The target is a DUF4242 domain-containing protein from the Terrabacteria group.

Target sequence: MAEYLVELYLPRADEATAQRREEQARLAAQQVTSEGTLVRYLQSIFVPEEETCFYLYEAASPDAVREAARRAQLPCDRVTEAISRPKGETPY

Starting binder: SIPRRELLRLIREALEEYDEENPIIVAIDEEPENEEEVGEEGRVLTIYAFYEDEEGRYKVLIIEYIREGGRWRVREARIRKEYENN

In silico complex, binder last:
Amino acid sequence: MAEYLVELYLPRADEATAQRREEQARLAAQQVTSEGTLVRYLQSIFVPEEETCFYLYEAASPDAVREAARRAQLPCDRVTEAISRPKGETPY
Amino acid sequence: SIPRRELLRLIREALEEYDEENPIIVAIDEEPENEEEVGEEGRVLTIYAFYEDEEGRYKVLIIEYIREGGRWRVREARIRKEYENN
Repeated sequence: MAEYLVELYLPRADEATAQRREEQARLAAQQVTSEGTLVRYLQSIFVPEEETCFYLYEAASPDAVREAARRAQLPCDRVTEAISRPKGETPY
Repeated sequence: SIPRRELLRLIREALEEYDEENPIIVAIDEEPENEEEVGEEGRVLTIYAFYEDEEGRYKVLIIEYIREGGRWRVREARIRKEYENN
């Protein structure tokens, strides 16, 4: 299992799309997991000044993330590997 | 792809320069993903470093590097916050 980031365009005034995408991402990941491919939606981070929403996943492969994104109707071209640490730990 | 030692050095330098310590999420995006498409010169590497403040909101350091003359040079760096609508 590794962590992955999906970066999507999201206009700063479009809160309804942000809310819809977050719910769809969560549900799609649960569905794909129930079918035997491990993928978990962790969170999204919306940065309006960049008109960008970042979606963080934990998954068996980047292909698992692509499938979850496809089911959530997220226009996902690239999946970038990410590294996260439990809250409160120092990186070194 | 970038060697891990060089990547860690870039991350350390960025954290020191922008006075941001101990990100909880770090992601690295390299374009093009396949070095064979354009070779080394002109490649772009973007580092995203996410920090959670005490209020549970995220701050993100975004650093864009470009490969020039055998090294990674900062093309743009910026700090942004997760939006709180008011």

Every structure here is modelled, and every effect on binding is a computational judgement of the predicted interface, not a measurement.

## Variant 1

What does N22E, in a binder loop, do?

Result: It is predicted to impair binding. Binder Asn22 rests against target Pro91, whereas Glu22 hydrogen-bonds to target Arg85 and Thr90. Other binder residues lose packing against target Gln43, Ile45 and Glu50, which may outweigh the new bonds. The starting design remains the baseline.

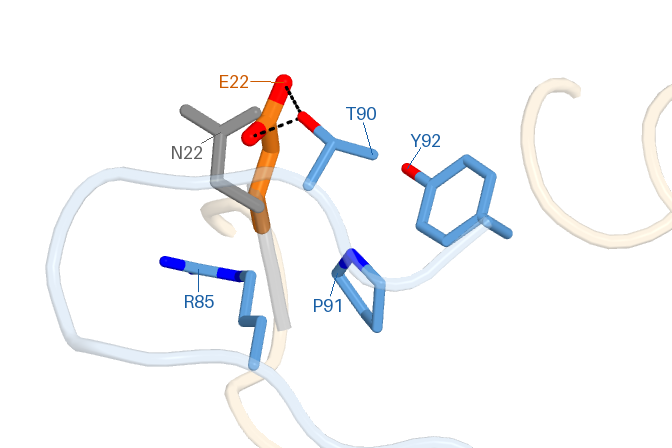
N22E with target Arg85, Thr90, Pro91 and Tyr92, showing the old side chain in gray, the new one in orange and target residues in blue. These views use one predicted model apiece and draw its polar contacts as dashes; a bond that most other predictions lack is treated as absent in the text.

## Variant 2

How does a nonpolar substitution at the same position, N22M, fare?

Result: The variant is predicted to bind far worse. It cannot be placed confidently on the target, so contacts offer no explanation. Since glutamate also fares worse, this binder loop may prefer the shorter, neutral polar asparagine.

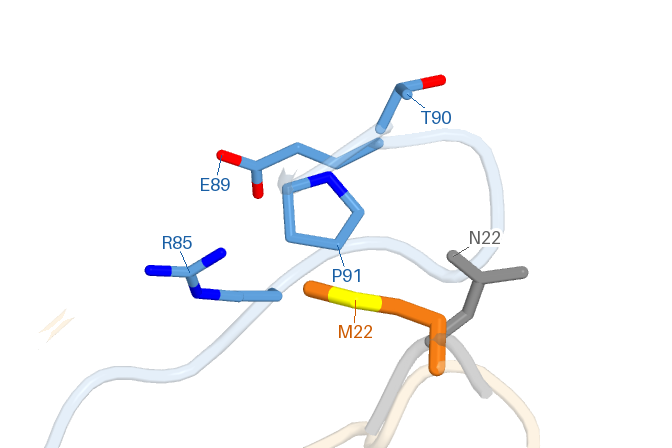
N22M with target Arg85, Glu89, Thr90 and Pro91.

## Variant 3

What follows from E33D+E82R, in two binder loops?

Result: The pair is predicted to impair binding. In the baseline, binder Glu33 forms a salt bridge with target Arg78, and binder Glu82 lies against target Ile45. Aspartate may reach less well, and arginine may suit a nonpolar neighbour poorly, but no reliable pose supports either idea.

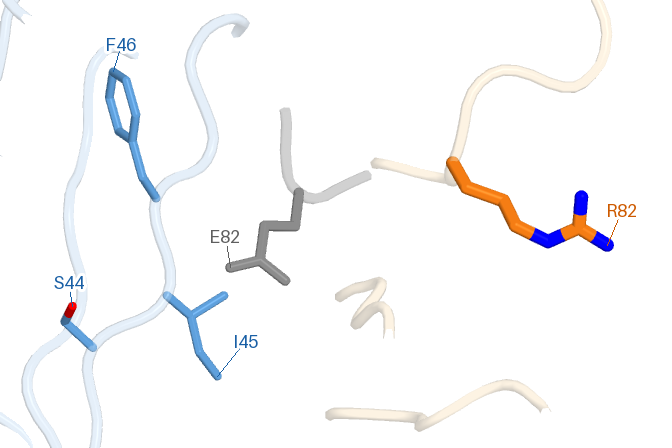
E82R, laid onto the earlier design's pose, with target Ser44, Ile45 and Phe46.

## Variant 4

What if E31D+E33D shortens two acidic side chains, in the binder's first strand and the following loop?

Result: Predicted binding is worse. Both glutamates form salt bridges with target Arg78 in the baseline. Aspartate keeps the charge, so reach may matter, although the variant's placement is too uncertain to tell.

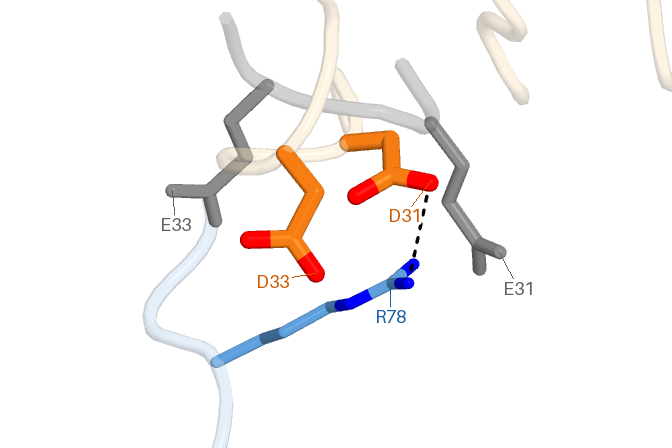
E31D+E33D with target Arg78.

## Variant 5

How does the binder's first strand respond to I25V+I28W?

Result: The pair is predicted to improve binding and enters the baseline. Binder Val25 keeps the contacts with target Leu56 and Ser84 and adds Ile45. Where binder Ile28 only grazes the target, Trp28 makes a backbone hydrogen bond with target Glu81 and covers Glu81, Ala82 and Ile83. The binder's helix also gains contact with target Tyr92, though binder Tyr48 loses target Glu7 and Phe54. Longer strand pairing and broader packing plausibly help, but neither substitution is tested alone.

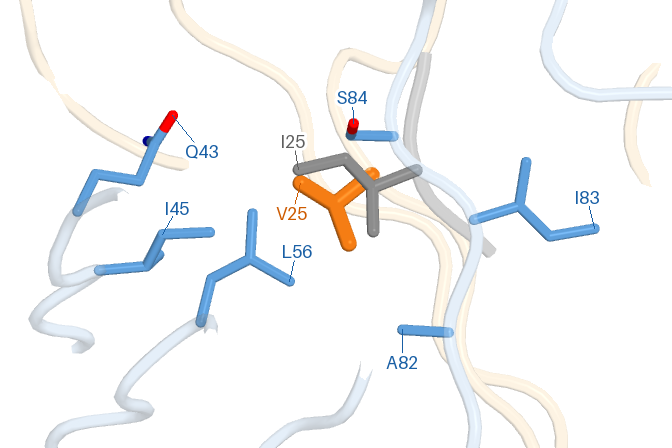
I25V with target Ile45, Leu56, Ser84 and nearby residues.

## Variant 6

What happens with F50D+Y83S, in the binder's second and fifth strands?

Result: This variant is predicted to bind far worse, and has no dependable pose. In the baseline, binder Phe50 sits against target Leu5, Ile45 and Phe54, while binder Tyr83 only brushes target Glu49. Burying a short, charged aspartate in that nonpolar patch could be costly, though the serine may contribute too.

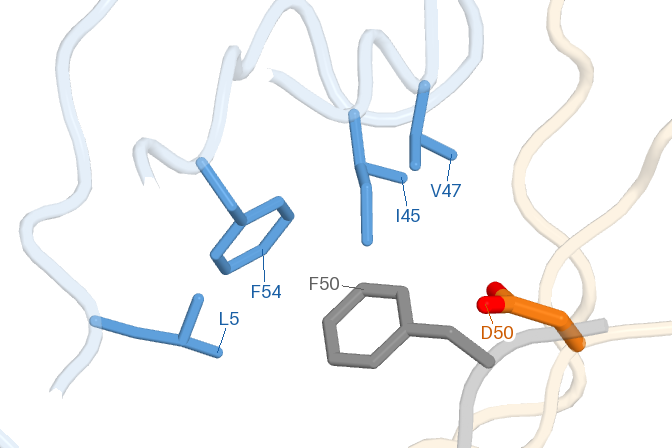
F50D, laid onto the earlier design's pose, with target Leu5, Ile45, Val47 and Phe54.

## Variant 7

What is the effect of L8F+E82I, in the binder's helix and a loop?

Result: The variant is predicted to bind better and becomes the baseline. Binder Phe8 retains leucine's contact with target Tyr92 and also reaches Ile83. Binder Ile82 lies against target Ile45 and Val47, whereas the glutamate touches Pro48. Both substitutions match nonpolar side chains to nonpolar surface, a likely source of the gain. Binder Arg4 also acquires a salt bridge with target Glu81.

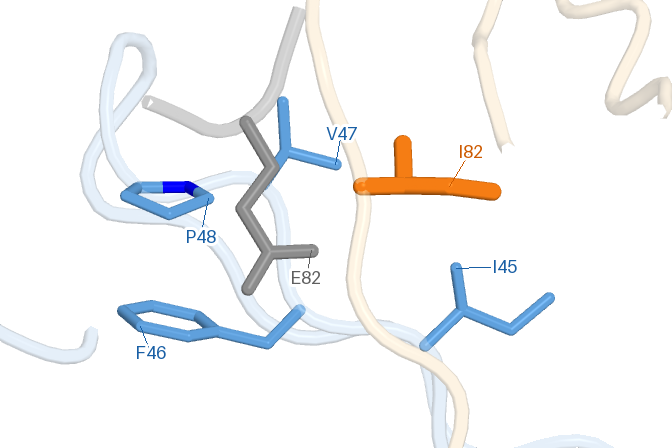
E82I with target Ile45, Phe46, Val47 and Pro48.

## Variant 8

How does R4F+V60L, in the binder's helix and third strand, compare?

Result: It is predicted to impair binding. Binder Phe4 touches target Ile83 but gives up arginine's salt bridge with target Glu81. Binder Leu60 meets target Val47 just as valine does, while binder Ile11 and Arg12 lose target Tyr92. Looser anchoring of the helix may be responsible, though extra bulk at position 60 could also matter.

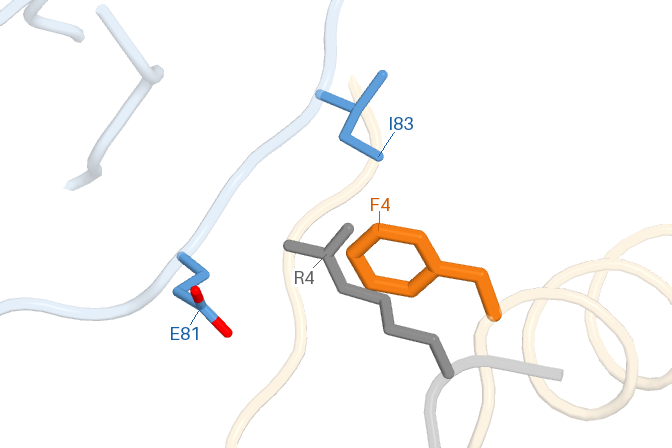
R4F with target Glu81 and Ile83.

## Variant 9

What does E84I change in the binder's fifth strand?

Result: It is predicted to improve binding and is carried forward. Binder Glu84 hardly engages target Gln43, Ser44 and Ile45, while Ile84 settles against Ile45. A branched, nonpolar side chain suits a strand and probably covers this hydrophobic spot better than a charged one.

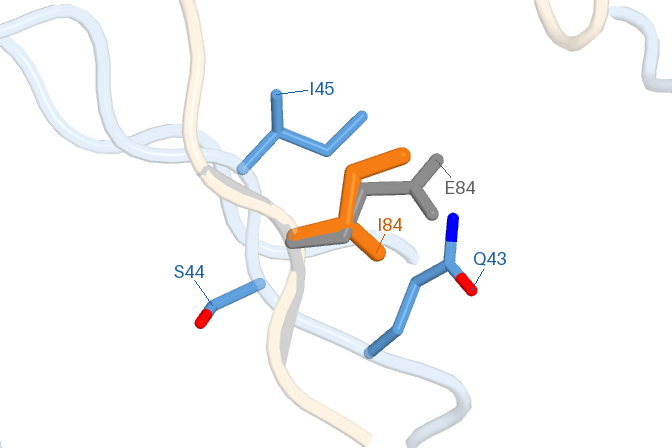
E84I with target Gln43, Ser44 and Ile45.

## Variant 10

What if V60W puts a large ring in the binder's third strand?

Result: Predicted binding is far worse. Binder Trp60 keeps valine's contact with target Val47 and adds Phe54. However, binder Phe50 loses target Phe54, and binder Ile84 loses target Ile45. The ring seems to crowd the surrounding packing.

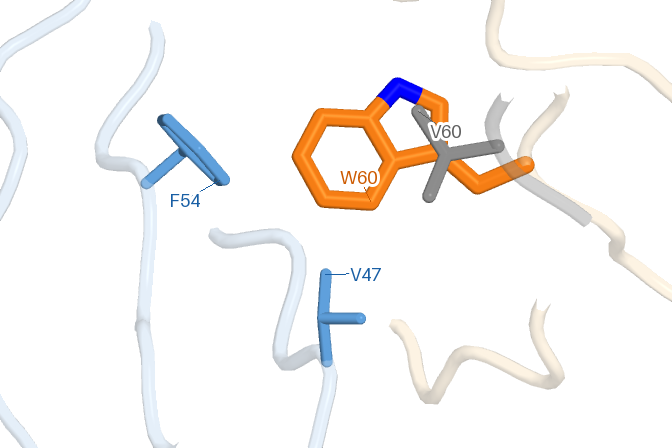
V60W with target Val47 and Phe54.

## Variant 11

What comes of Y48I+N85S, in the binder's second and fifth strands?

Result: Predicted binding is about the same, and the baseline stays. Binder Ile48 touches target Phe54 as tyrosine does. Binder Ser85 keeps asparagine's backbone pairing with target Ser44 and adds hydrogen bonds, including one to target Glu22, without a net gain for the pair.

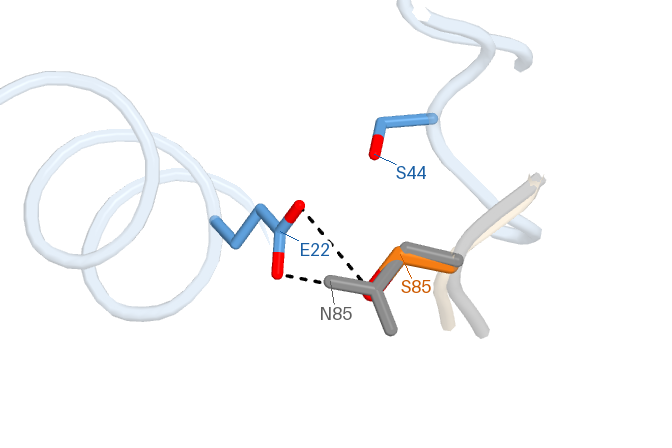
N85S with target Glu22 and Ser44.

## Variant 12

What does removing a binder loop charge with E37A do?

Result: It is predicted to leave binding essentially unchanged and is not kept. Neither glutamate nor alanine makes a lasting contact with the target here, which probably explains the tolerance.

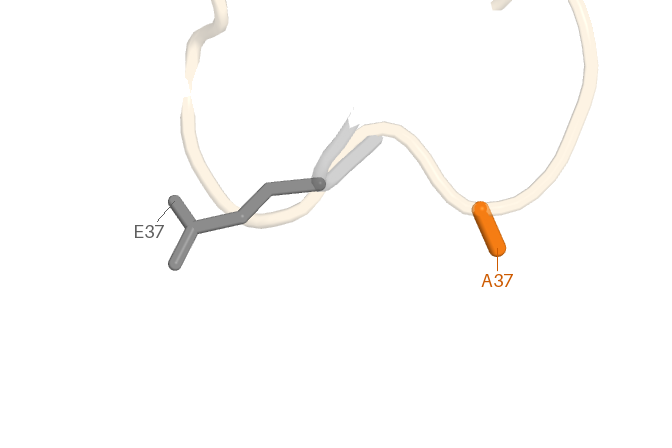
E37A, with the old binder laid onto the new pose and no target residue close enough to draw.

## Variant 13

How does E20I+I24E, in a binder loop and the first strand, fare?

Result: The variant is predicted to bind better and becomes the baseline. Binder position 20 has no stable target contact before or after. Binder Glu24 preserves isoleucine's backbone bond with target Arg85 and adds a salt bridge to it. Binder Ile11, Leu15 and Pro23 also gain packing against target Tyr92. The charge pairing is a plausible cause, but it is not separated from E20I.

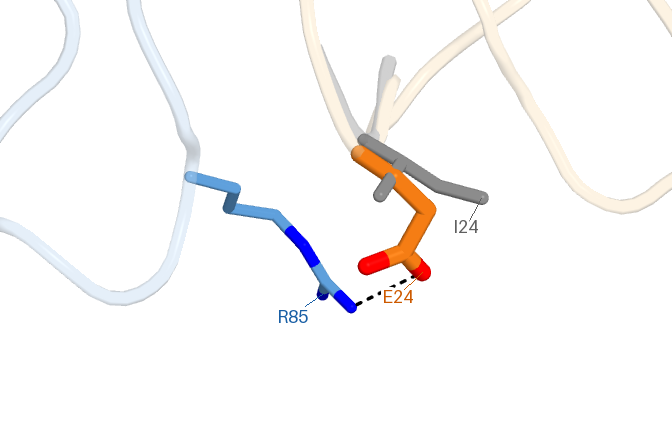
I24E with target Arg85.

## Variant 14

What happens with F8M+V25A, in the binder's helix and first strand?

Result: The pair is predicted to impair binding. Binder Phe8 contacts target Ile83, Pro91 and Tyr92, whereas Met8 only skims Ile83. Binder Ala25 touches target Ser84 in place of valine's partner, Leu56. Both substitutions reduce nonpolar packing, so either could contribute.

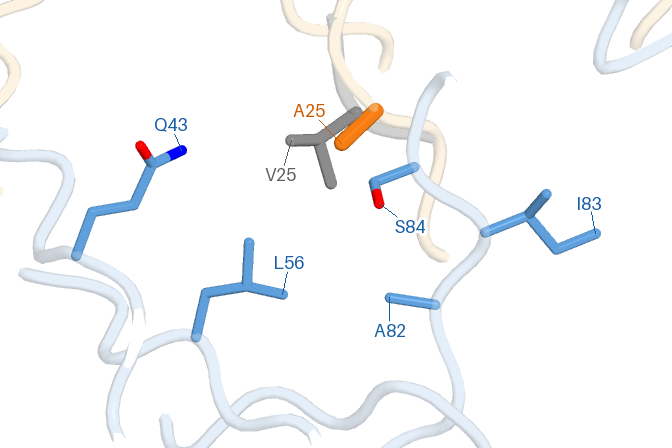
V25A with target Leu56, Ser84 and nearby residues.

## Variant 15

What is the effect of F50E+N85S, in the binder's second and fifth strands?

Result: The variant is predicted to bind about as well as the baseline, which is retained. Binder Glu50 keeps target Ile45 but loses Leu5 and Phe54, while binder Ser85 again bonds to target Glu22 and Ser44. Those bonds may offset the lost packing, or position 50 may be more tolerant than its nonpolar surroundings suggest.

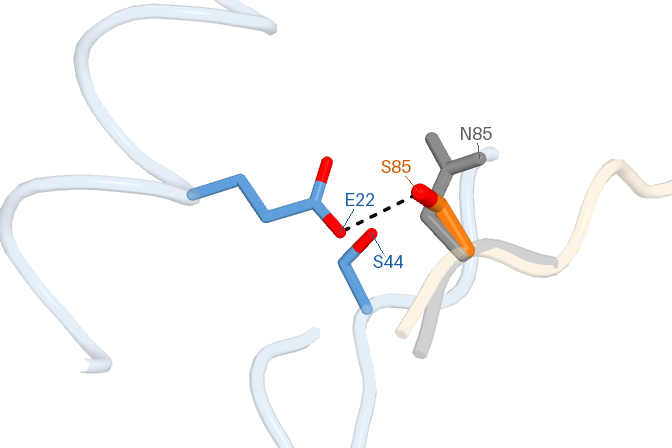
N85S with target Glu22 and Ser44.

## Variant 16

What if R12E+N85S combines that serine with a charge reversal in the binder's helix?

Result: Predicted binding hardly changes, and neither substitution is kept. Binder Glu12 lies against target Tyr92 as arginine does, suggesting that this contact needs no particular charge. Binder Ser85 adds its bond to target Glu22, while some packing against target Pro91 and Tyr92 is lost elsewhere.

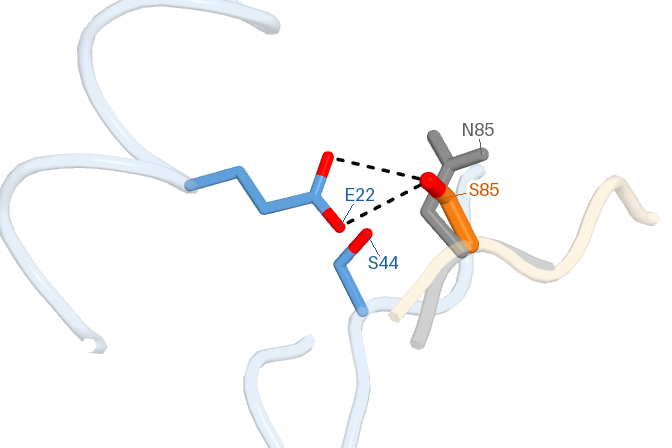
N85S beside target Glu22 and Ser44.

## Variant 17

How does F50L+Y83M, replacing aromatic rings in the binder's second and fifth strands, compare?

Result: It is predicted to bind worse. Binder Leu50 retains only target Ile45, losing Leu5 and Phe54. Binder Met83 keeps the backbone bond and packing with target Phe46 but trades Pro48 for Glu15. Binder Glu50 loses the same contacts in a neutral variant, so replacing binder Tyr83 may matter here, though no variant isolates it.

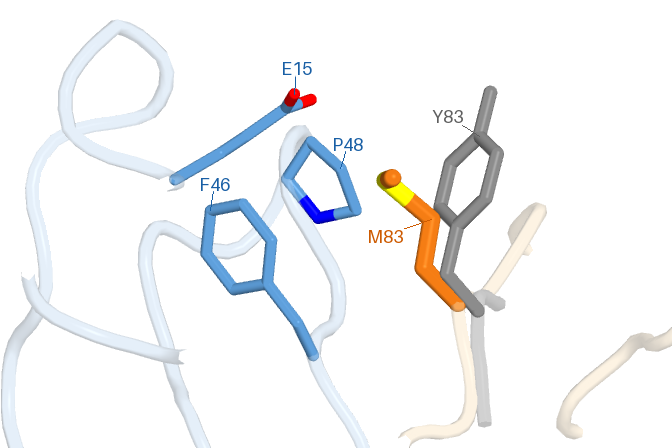
Y83M with target Glu15, Phe46 and Pro48.

## What the predictions favor

The best design is variant 13, which carries L8F+E20I+I24E+I25V+I28W+E82I+E84I and is predicted to bind far better than the start.

Final binder: SIPRRELFRLIREALEEYDIENPEVVAWDEEPENEEEVGEEGRVLTIYAFYEDEEGRYKVLIIEYIREGGRWRVREARIRKIYINN

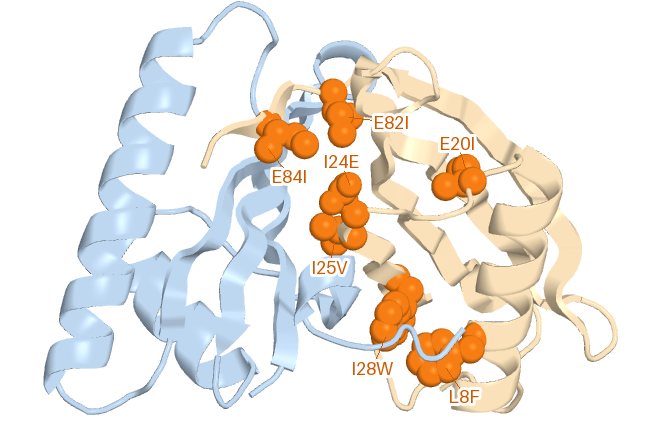
The final complex, with the target pale blue, the binder pale orange and side chains that differ from the start as orange spheres.

The predictions favor backbone pairing along two stretches: binder Glu24, Val26 and Trp28 with target Arg85, Ile83 and Glu81, and binder Tyr83 and Asn85 with target Phe46 and Ser44. Between them, they favor compact, branched nonpolar side chains at binder positions 25, 60, 82 and 84, covering target Leu56, Val47 and Ile45. The best design has aromatic rings at binder positions 8, 28, 50 and 83, although the evidence comes from paired substitutions and is mixed at 50.

Around this core, the models favor complementary charges: binder Arg4 with target Glu81, binder Glu24 with target Arg85, binder Asp29 with target Arg78, and binder Arg78 and Arg80 at the target's Glu49 and Glu50.

In the binder, the predictions argue against tryptophan at 60 and glutamate or methionine at 22. Less certainly, they disfavor shortening Glu31 and Glu33, removing Arg4, trimming the packing at 8 and 25, and replacing the rings at 50 and 83 together.